# Designing a minibinder against a molybdopterin synthase sulfur carrier subunit

How can a helical protein cover a patch of hydrophobic side chains while also accommodating the charges and backbone groups around it? Covering nonpolar surface is generally favorable, but a polar group that loses its water needs a new partner. This site, built mostly from strands and loops, posed both problems. The target was the molybdopterin synthase sulfur carrier subunit of a Planctomycetaceae bacterium, and the binder was an 89-residue minibinder. All structures and outcomes here are computed predictions, plausible but untested by experiment.

Target sequence: MVTIRLPESLAKYCGGRRDQQVGVGTVAAAIDELVDSFPDIGSRVLDESGRLRVHLMVLCNDQAVRPGDFETQELVDGDELSLLFLAGGG

Starting binder sequence: SPEEKMERTITRWFLDRLLDVAEEFGFSRLEKKAEEALKTLSGLEEAVEVLEEEVEENGVEDKTIEEVIKLYRAFIEDPEEIVREVLAQ

Structure prediction before any mutation:
Amino acid sequence: MVTIRLPESLAKYCGGRRDQQVGVGTVAAAIDELVDSFPDIGSRVLDESGRLRVHLMVLCNDQAVRPGDFETQELVDGDELSLLFLAGGG
Amino acid sequence: SPEEKMERTITRWFLDRLLDVAEEFGFSRLEKKAEEALKTLSGLEEAVEVLEEEVEENGVEDKTIEEVIKLYRAFIEDPEEIVREVLAQ
Repeated sequence: MVTIRLPESLAKYCGGRRDQQVGVGTVAAAIDELVDSFPDIGSRVLDESGRLRVHLMVLCNDQAVRPGDFETQELVDGDELSLLFLAGGG
Repeated sequence: SPEEKMERTITRWFLDRLLDVAEEFGFSRLEKKAEEALKTLSGLEEAVEVLEEEVEENGVEDKTIEEVIKLYRAFIEDPEEIVREVLAQ
């Protein structure tokens, strides 16, 4: 299992919990599973084209993940994927 | 410190974003610059200058590039503030 850690401001869209468990796979698959499980978060993390919003930073175990690598970077059991807003007023 | 680590993480995030832009638009000078950049604020500043040059030279209009530059300008204006906001999440 991989843990997705959300900004506190988004916890209300995921049952009040900042930490969500998803299956192992790619970074993109992890984000897809999150949105599938909690559709209301979709408009907060995805833009109109279905891509991750530009101002949303993705870290895997505290290391930034390039958007170009989302479809190929594999996660392993125990990984933590953090979603964080860059820019004020998130 | 957690603040210094997050500043470097955000700086790396920006440089990675510039690599994606460089690959998408064929900005060869930007690609090389971002690959070789120091993971510091001044290294990032140099890379963004190259981005701005290639955007102007090639006449590119792209909303993602505009947003990245906007985010960069907010970050460099007050890096400590942006770091604090991210760490508070």

At the start, the binder's helix 1 lay across the target's Met57, Leu59 and Leu86 and formed salt bridges with its Asp62 and Arg66. Helix 4 met the target's Val54, while helix 5 and the tail reached its Leu84 and Phe85. Each step changed the best design so far and was compared with it.

## Step 1: E85Y

E85Y, in helix 5, gave a predicted gain and was kept. The binder's glutamate had only grazed the target's Ala87. Tyrosine lay along the target's Phe85, Leu86 and Ala87 and hydrogen-bonded to the backbone of Ala87 and Gly88. The benefit may have come from these contacts, from removing a charge beside a largely nonpolar stretch, or from both.

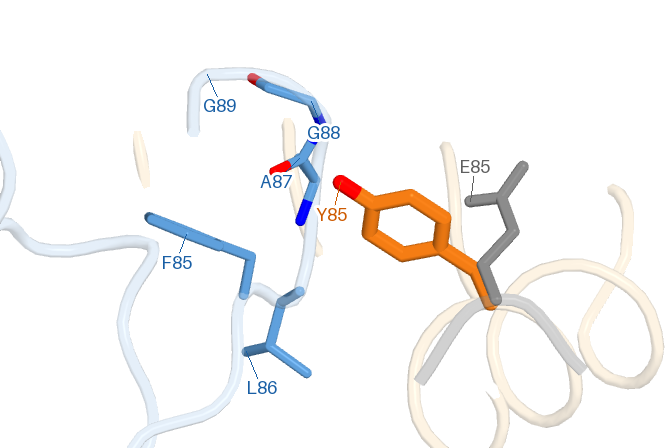
E85Y beside target residues Phe85 to Gly89, with the old side chain gray, the new one orange and the target's residues blue. The close-ups each come from a single predicted structure, whose polar contacts are dashed; only those that persist from model to model count as bonds in the text.

## Step 2: E67S

E67S, in helix 4, left predicted binding about the same and was not kept. Serine still touched the target's Val54 but lost the glutamate's hydrogen bond to the target's His55, suggesting that this bond contributed little.

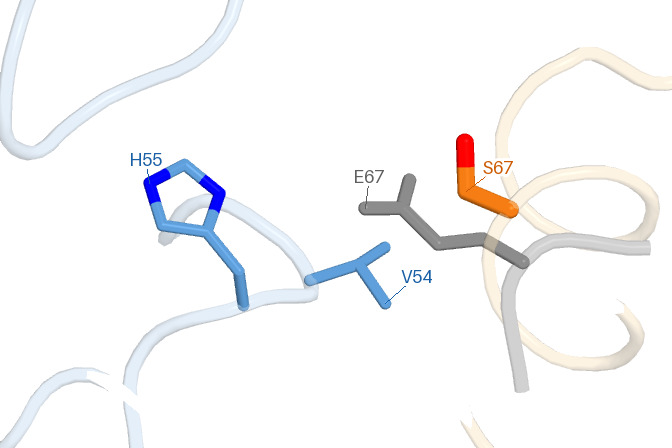
E67S with the target's Val54 and His55.

## Step 3: L19E

With L19E, in helix 1, the modelled interaction got weaker, so leucine stayed. It had rested against the target's Arg66, and glutamate kept that contact while adding a salt bridge. The binder's Asp20 and Glu23 had paired with this arginine from the start, so another carboxylate may have brought more crowding of charge than attraction.

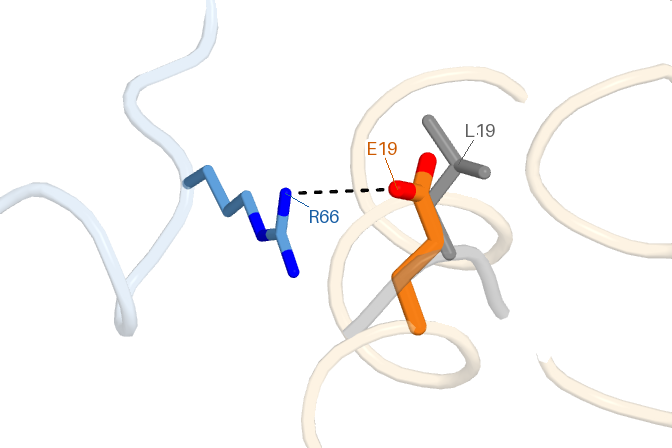
L19E with the target's Arg66.

## Step 4: D16Y

D16Y, in helix 1, was predicted to bind more tightly and was carried forward. Aspartate had touched only the target's Arg66, whereas tyrosine also covered the target's Ala64 and Val65. A broad, uncharged ring plausibly suited this loop better than a short acid. The binder's Trp13 also shifted toward the target's Leu52, Val58 and Ala64, but it had done so in steps 2 and 3 without an overall benefit.

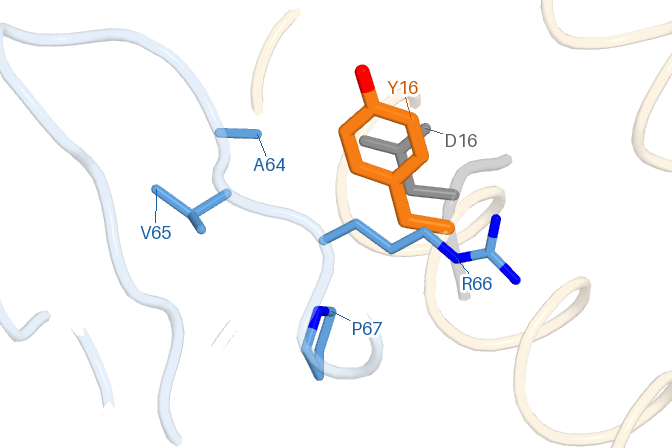
D16Y with the target's Ala64, Val65, Arg66 and Pro67.

## Step 5: L19D

L19D produced a predicted loss and was discarded. Aspartate formed a salt bridge with the target's Arg66 but gave up the leucine's close fit against it. Because glutamate had kept that fit and still fared worse, the likelier common cause was placing an acid at this helix 1 position.

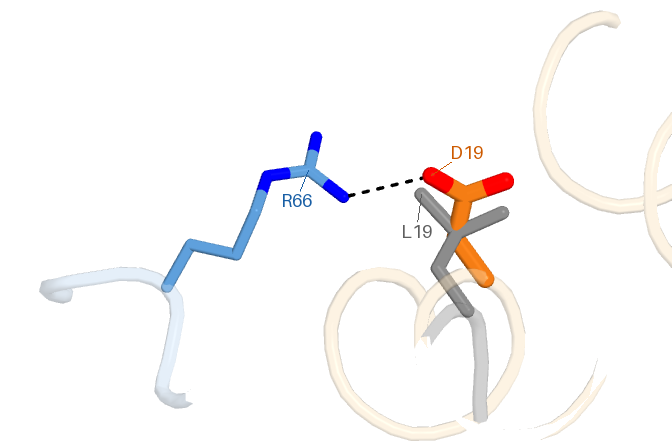
L19D with the target's Arg66.

## Step 6: T9I

Predicted binding held steady with T9I, in helix 1, and threonine was retained. Isoleucine preserved the contact with the target's Leu59 and also reached its Met57, while the binder's Tyr85 lost contact with the target's Gly88. The extra hydrophobic surface brought no net advantage.

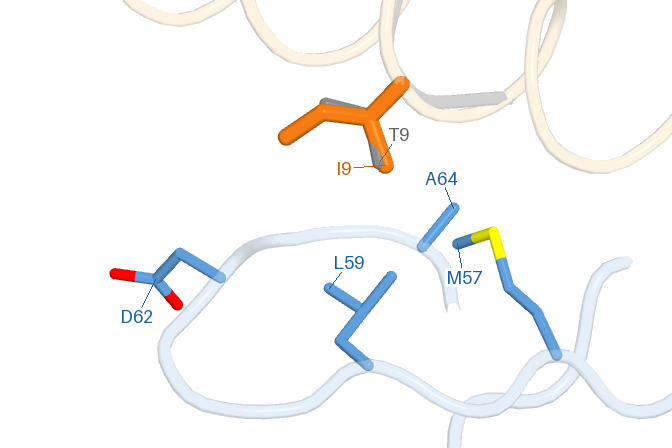
T9I with the target's Met57, Leu59, Asp62 and Ala64.

## Step 7: T11I

T11I made no appreciable difference to the modelled interaction and was dropped. Although the position lay in helix 1, neither side chain made lasting contact with the target.

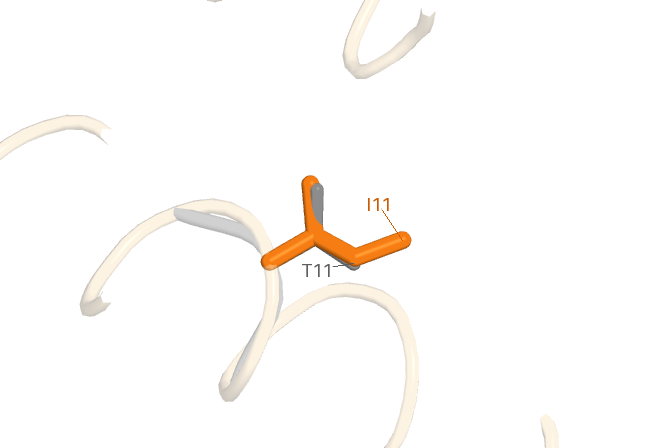
T11I, with no target residue near enough to draw.

## Step 8: E49D

E49D, in helix 3, was predicted to bind about as tightly and was set aside. It shortened a side chain that did not engage the target and preserved its charge.

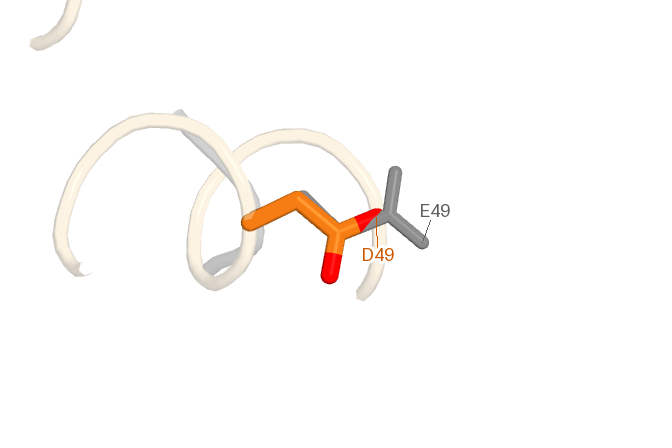
E49D, with no target residue close enough to show.

## Step 9: Y16Q, L19Y, E67F and Q89F

Together, Y16Q and L19Y in helix 1, E67F in helix 4 and Q89F in the tail caused a large predicted loss and were rejected. The binder could no longer be placed reliably on the target, so the new contacts were unknown.

Previously, the binder's Tyr16 had covered the target's Ala64 to Arg66, Leu19 had met Arg66, and Glu67 had met Val54. The binder's Gln89 had lain against the target's Leu84 and Phe85, with hydrogen bonds involving Arg18 and the Phe85 backbone. Losing the Tyr16 ring or the Gln89 amide could have mattered, but no single change could be blamed.

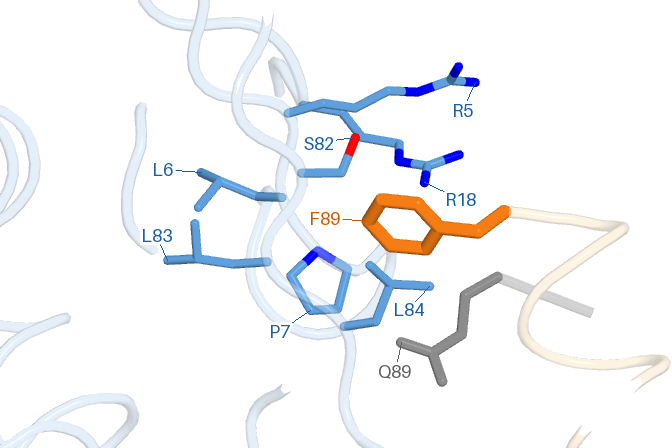
Q89F with the target's Arg5, Leu6, Pro7, Arg18, Ser82, Leu83 and Leu84.

## Step 10: T64E

T64E, in helix 4, brought neither a predicted gain nor a loss and was not adopted. Threonine had only brushed the target's Asp47 and Val54. Glutamate settled against Val54 and formed a salt bridge with the target's Arg51, but also approached the negative Asp47. Attraction and repulsion may have cancelled.

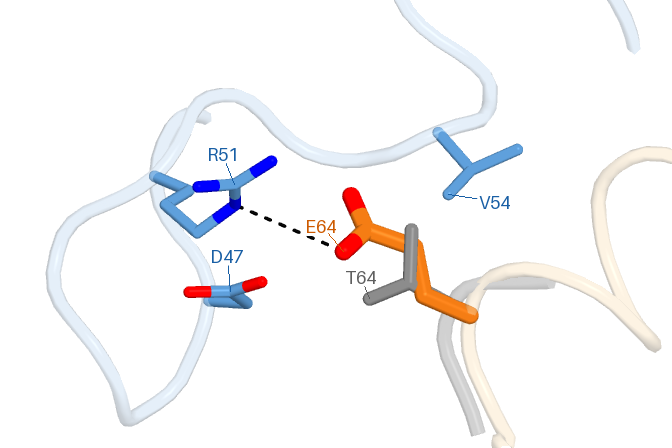
T64E with the target's Asp47, Arg51 and Val54.

## Step 11: W13Y, R17V, V68I and K70E

The modelled interaction got stronger with W13Y and R17V in helix 1 plus V68I and K70E in helix 4, and all four were kept.

The binder's Tyr13 retained the tryptophan's contacts with the target's Met57, Ala64, Val65 and Pro67, gave up Leu52, Val58 and Phe70, and added a hydrogen bond to the Leu56 backbone. The binder's Val17 sat against the target's Pro67, where arginine had made only glancing contacts. Its Ile68 met the target's Val54 as valine had, and binder position 70 had no lasting contact before or after.

Satisfying a backbone group and removing a positive charge near the target's arginines were both plausible benefits, but the credit belonged to the set.

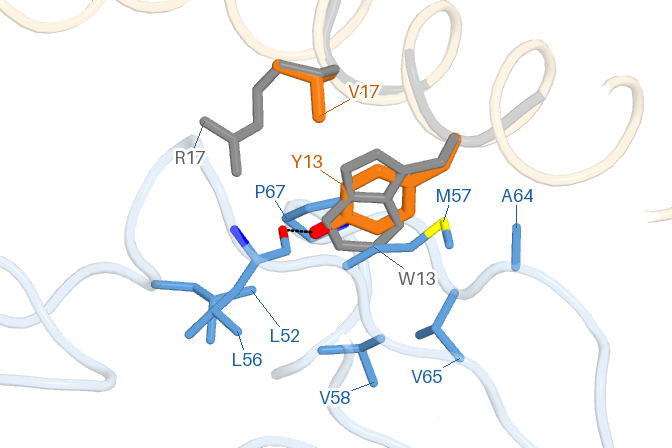
W13Y and R17V with the target's Leu52, Leu56, Met57, Val58, Ala64, Val65 and Pro67.

## Step 12: T64I

With T64I, the modelled interaction stayed level, and threonine remained. Like threonine, isoleucine only skimmed the target's Asp47 and Val54 from helix 4, so its greater hydrophobicity apparently had little to act on.

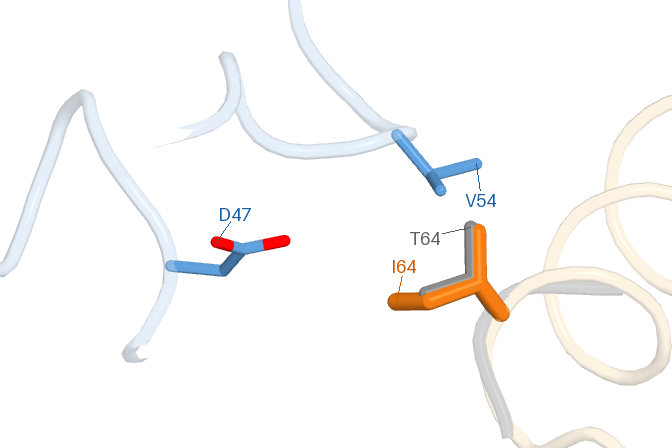
T64I with the target's Asp47 and Val54.

## Step 13: I10Q

I10Q, in helix 1, left predicted affinity essentially unchanged and was not kept. Glutamine touched the target's Met57 and Leu86 as isoleucine had, although the binder's Ile82 lost contact with Leu86. The methylene groups of glutamine may have supplied enough nonpolar surface.

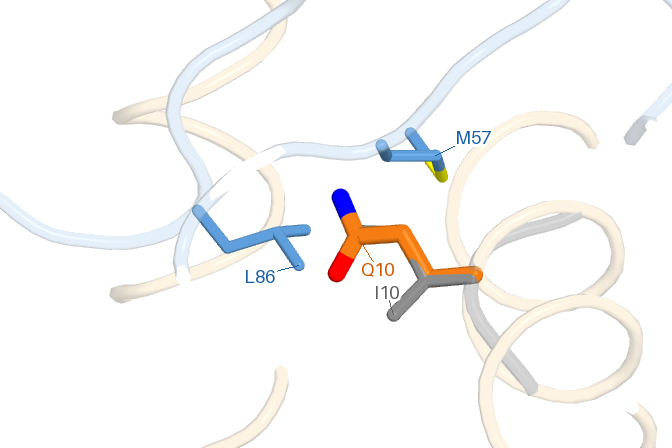
I10Q with the target's Met57 and Leu86.

## Step 14: E23Q

The design with E23Q, in helix 1, was predicted to bind about as well and was passed over. A salt bridge to the target's Arg66 became a hydrogen bond, suggesting that a neutral polar partner sufficed here.

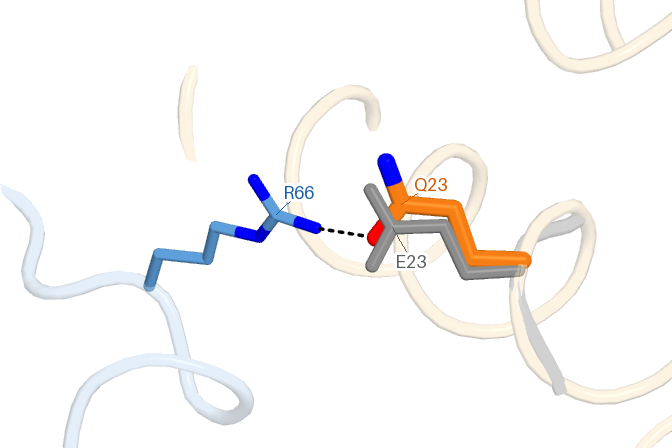
E23Q with the target's Arg66.

## Step 15: L19F

L19F had little effect on predicted binding, so leucine stayed in helix 1. Phenylalanine rested against the target's Arg66 just as leucine had. Set beside the two acids, this suggested that nonpolar character mattered more here than exact shape.

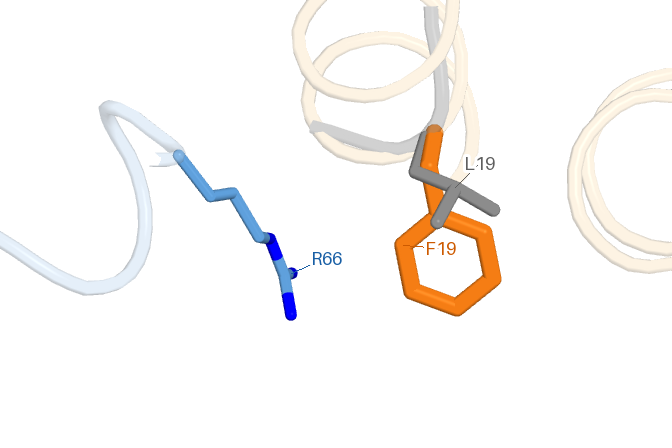
L19F with the target's Arg66.

## Step 16: Y85A

Y85A, in helix 5, left the modelled interaction about as strong and was not adopted. Alanine only grazed the target's Ala87, giving up the tyrosine's contacts from Phe85 to Gly88 and its hydrogen bond to the Gly88 backbone. The contacts did not explain this tolerance. Perhaps step 1 had helped mainly by removing glutamate, or later changes had made the ring dispensable.

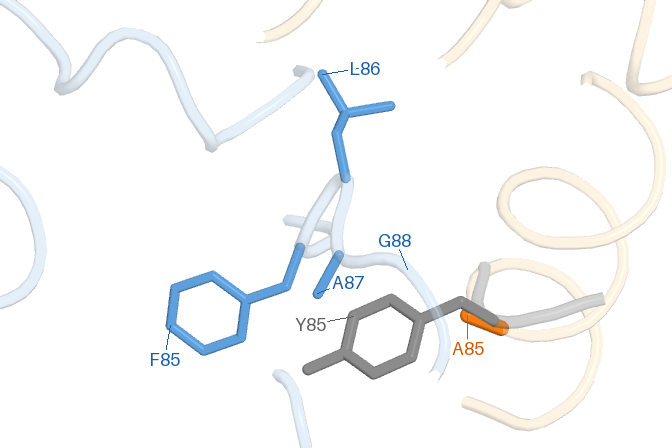
Y85A with the target's Phe85, Leu86, Ala87 and Gly88.

## Step 17: F14R, V17Q, E24D and Q89D

The design carrying F14R, V17Q and E24D in helix 1 and Q89D in the tail was predicted to bind more weakly and was rejected. The binder's Arg14 still touched the target's Leu86, but put a charge beside that hydrophobic residue. Its Gln17 traded contact with the target's Pro67 for a hydrogen bond to the Val54 backbone, and its Asp24 preserved a salt bridge to the target's Arg51.

The binder's Asp89 left the target's Leu84 and Phe85 for Pro7, a salt bridge with Arg18 and a hydrogen bond to the Glu8 backbone, close to Glu8's own negative charge. The binder's Leu71 and Ile82 also lost contact with the target's Leu86. Poorer hydrophobic coverage may have outweighed the new polar bonds, though no change was isolated.

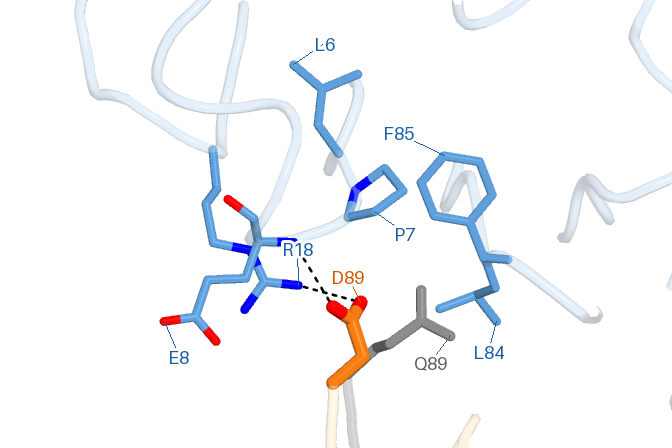
Q89D with the target's Leu6, Pro7, Glu8, Arg18, Leu84 and Phe85.

## Step 18: E67M

E67M, in helix 4, gave no clear predicted gain or loss and was not kept. Methionine touched the target's Val54, as glutamate and serine had, so this contact seemed indifferent to charge and length.

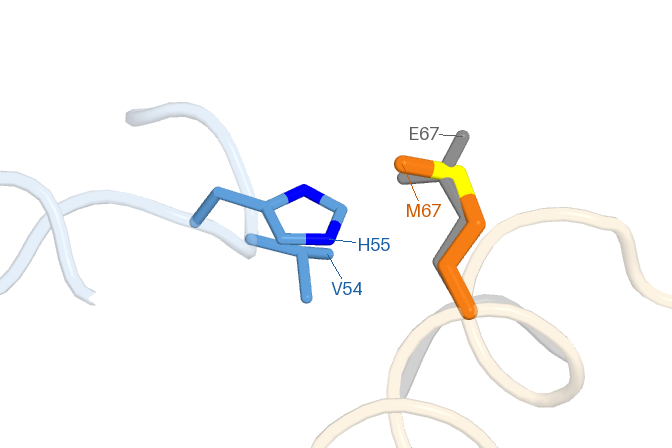
E67M with the target's Val54 and His55.

## What this target wants from a binder

The best design overall came from step 11 and carried W13Y, D16Y, R17V, V68I, K70E and E85Y. It was predicted to bind far more tightly than the start, with a confidently modelled interface.

Final binder sequence: SPEEKMERTITRYFLYVLLDVAEEFGFSRLEKKAEEALKTLSGLEEAVEVLEEEVEENGVEDKTIEEIIELYRAFIEDPEEIVRYVLAQ

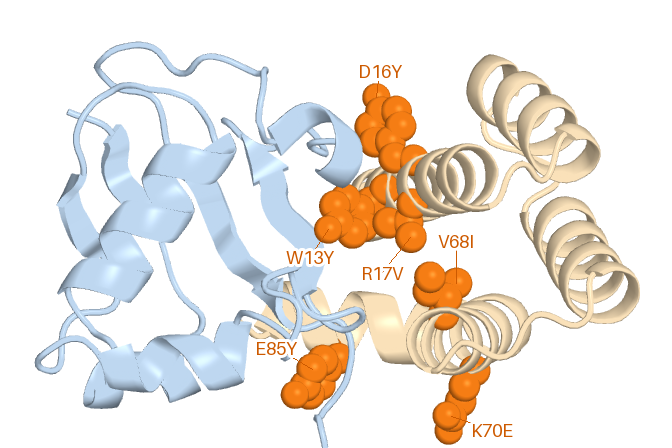
The final complex, with the target pale blue, the binder pale orange and side chains that differ from the start as orange spheres.

The predictions favored uncharged side chains along the middle of the binder's helix 1. Tyr16 covered the target's Ala64 to Arg66, and Tyr13 and Val17, supported only as part of a set, met its Met57 and Pro67 region. Around the target's Arg66, they favored leucine or phenylalanine at binder position 19 and an acid or amide at 23, alongside the untested Asp20.

The binder's Phe14, Leu71, Ile82 and Val86 gave the target's Leu86 a nonpolar surround, and its Gln89 held the Leu84 and Phe85 region, though none was varied alone. Binder position 85 did better with tyrosine than glutamate, and later accepted alanine. Positions 9, 10, 64 and 67 tolerated both polar and nonpolar residues.

The predictions argued against acids at binder positions 16, 19 and 85 and, less directly, against trading hydrophobic coverage for polar bonds. An added salt bridge was not in itself enough to strengthen the modelled interaction.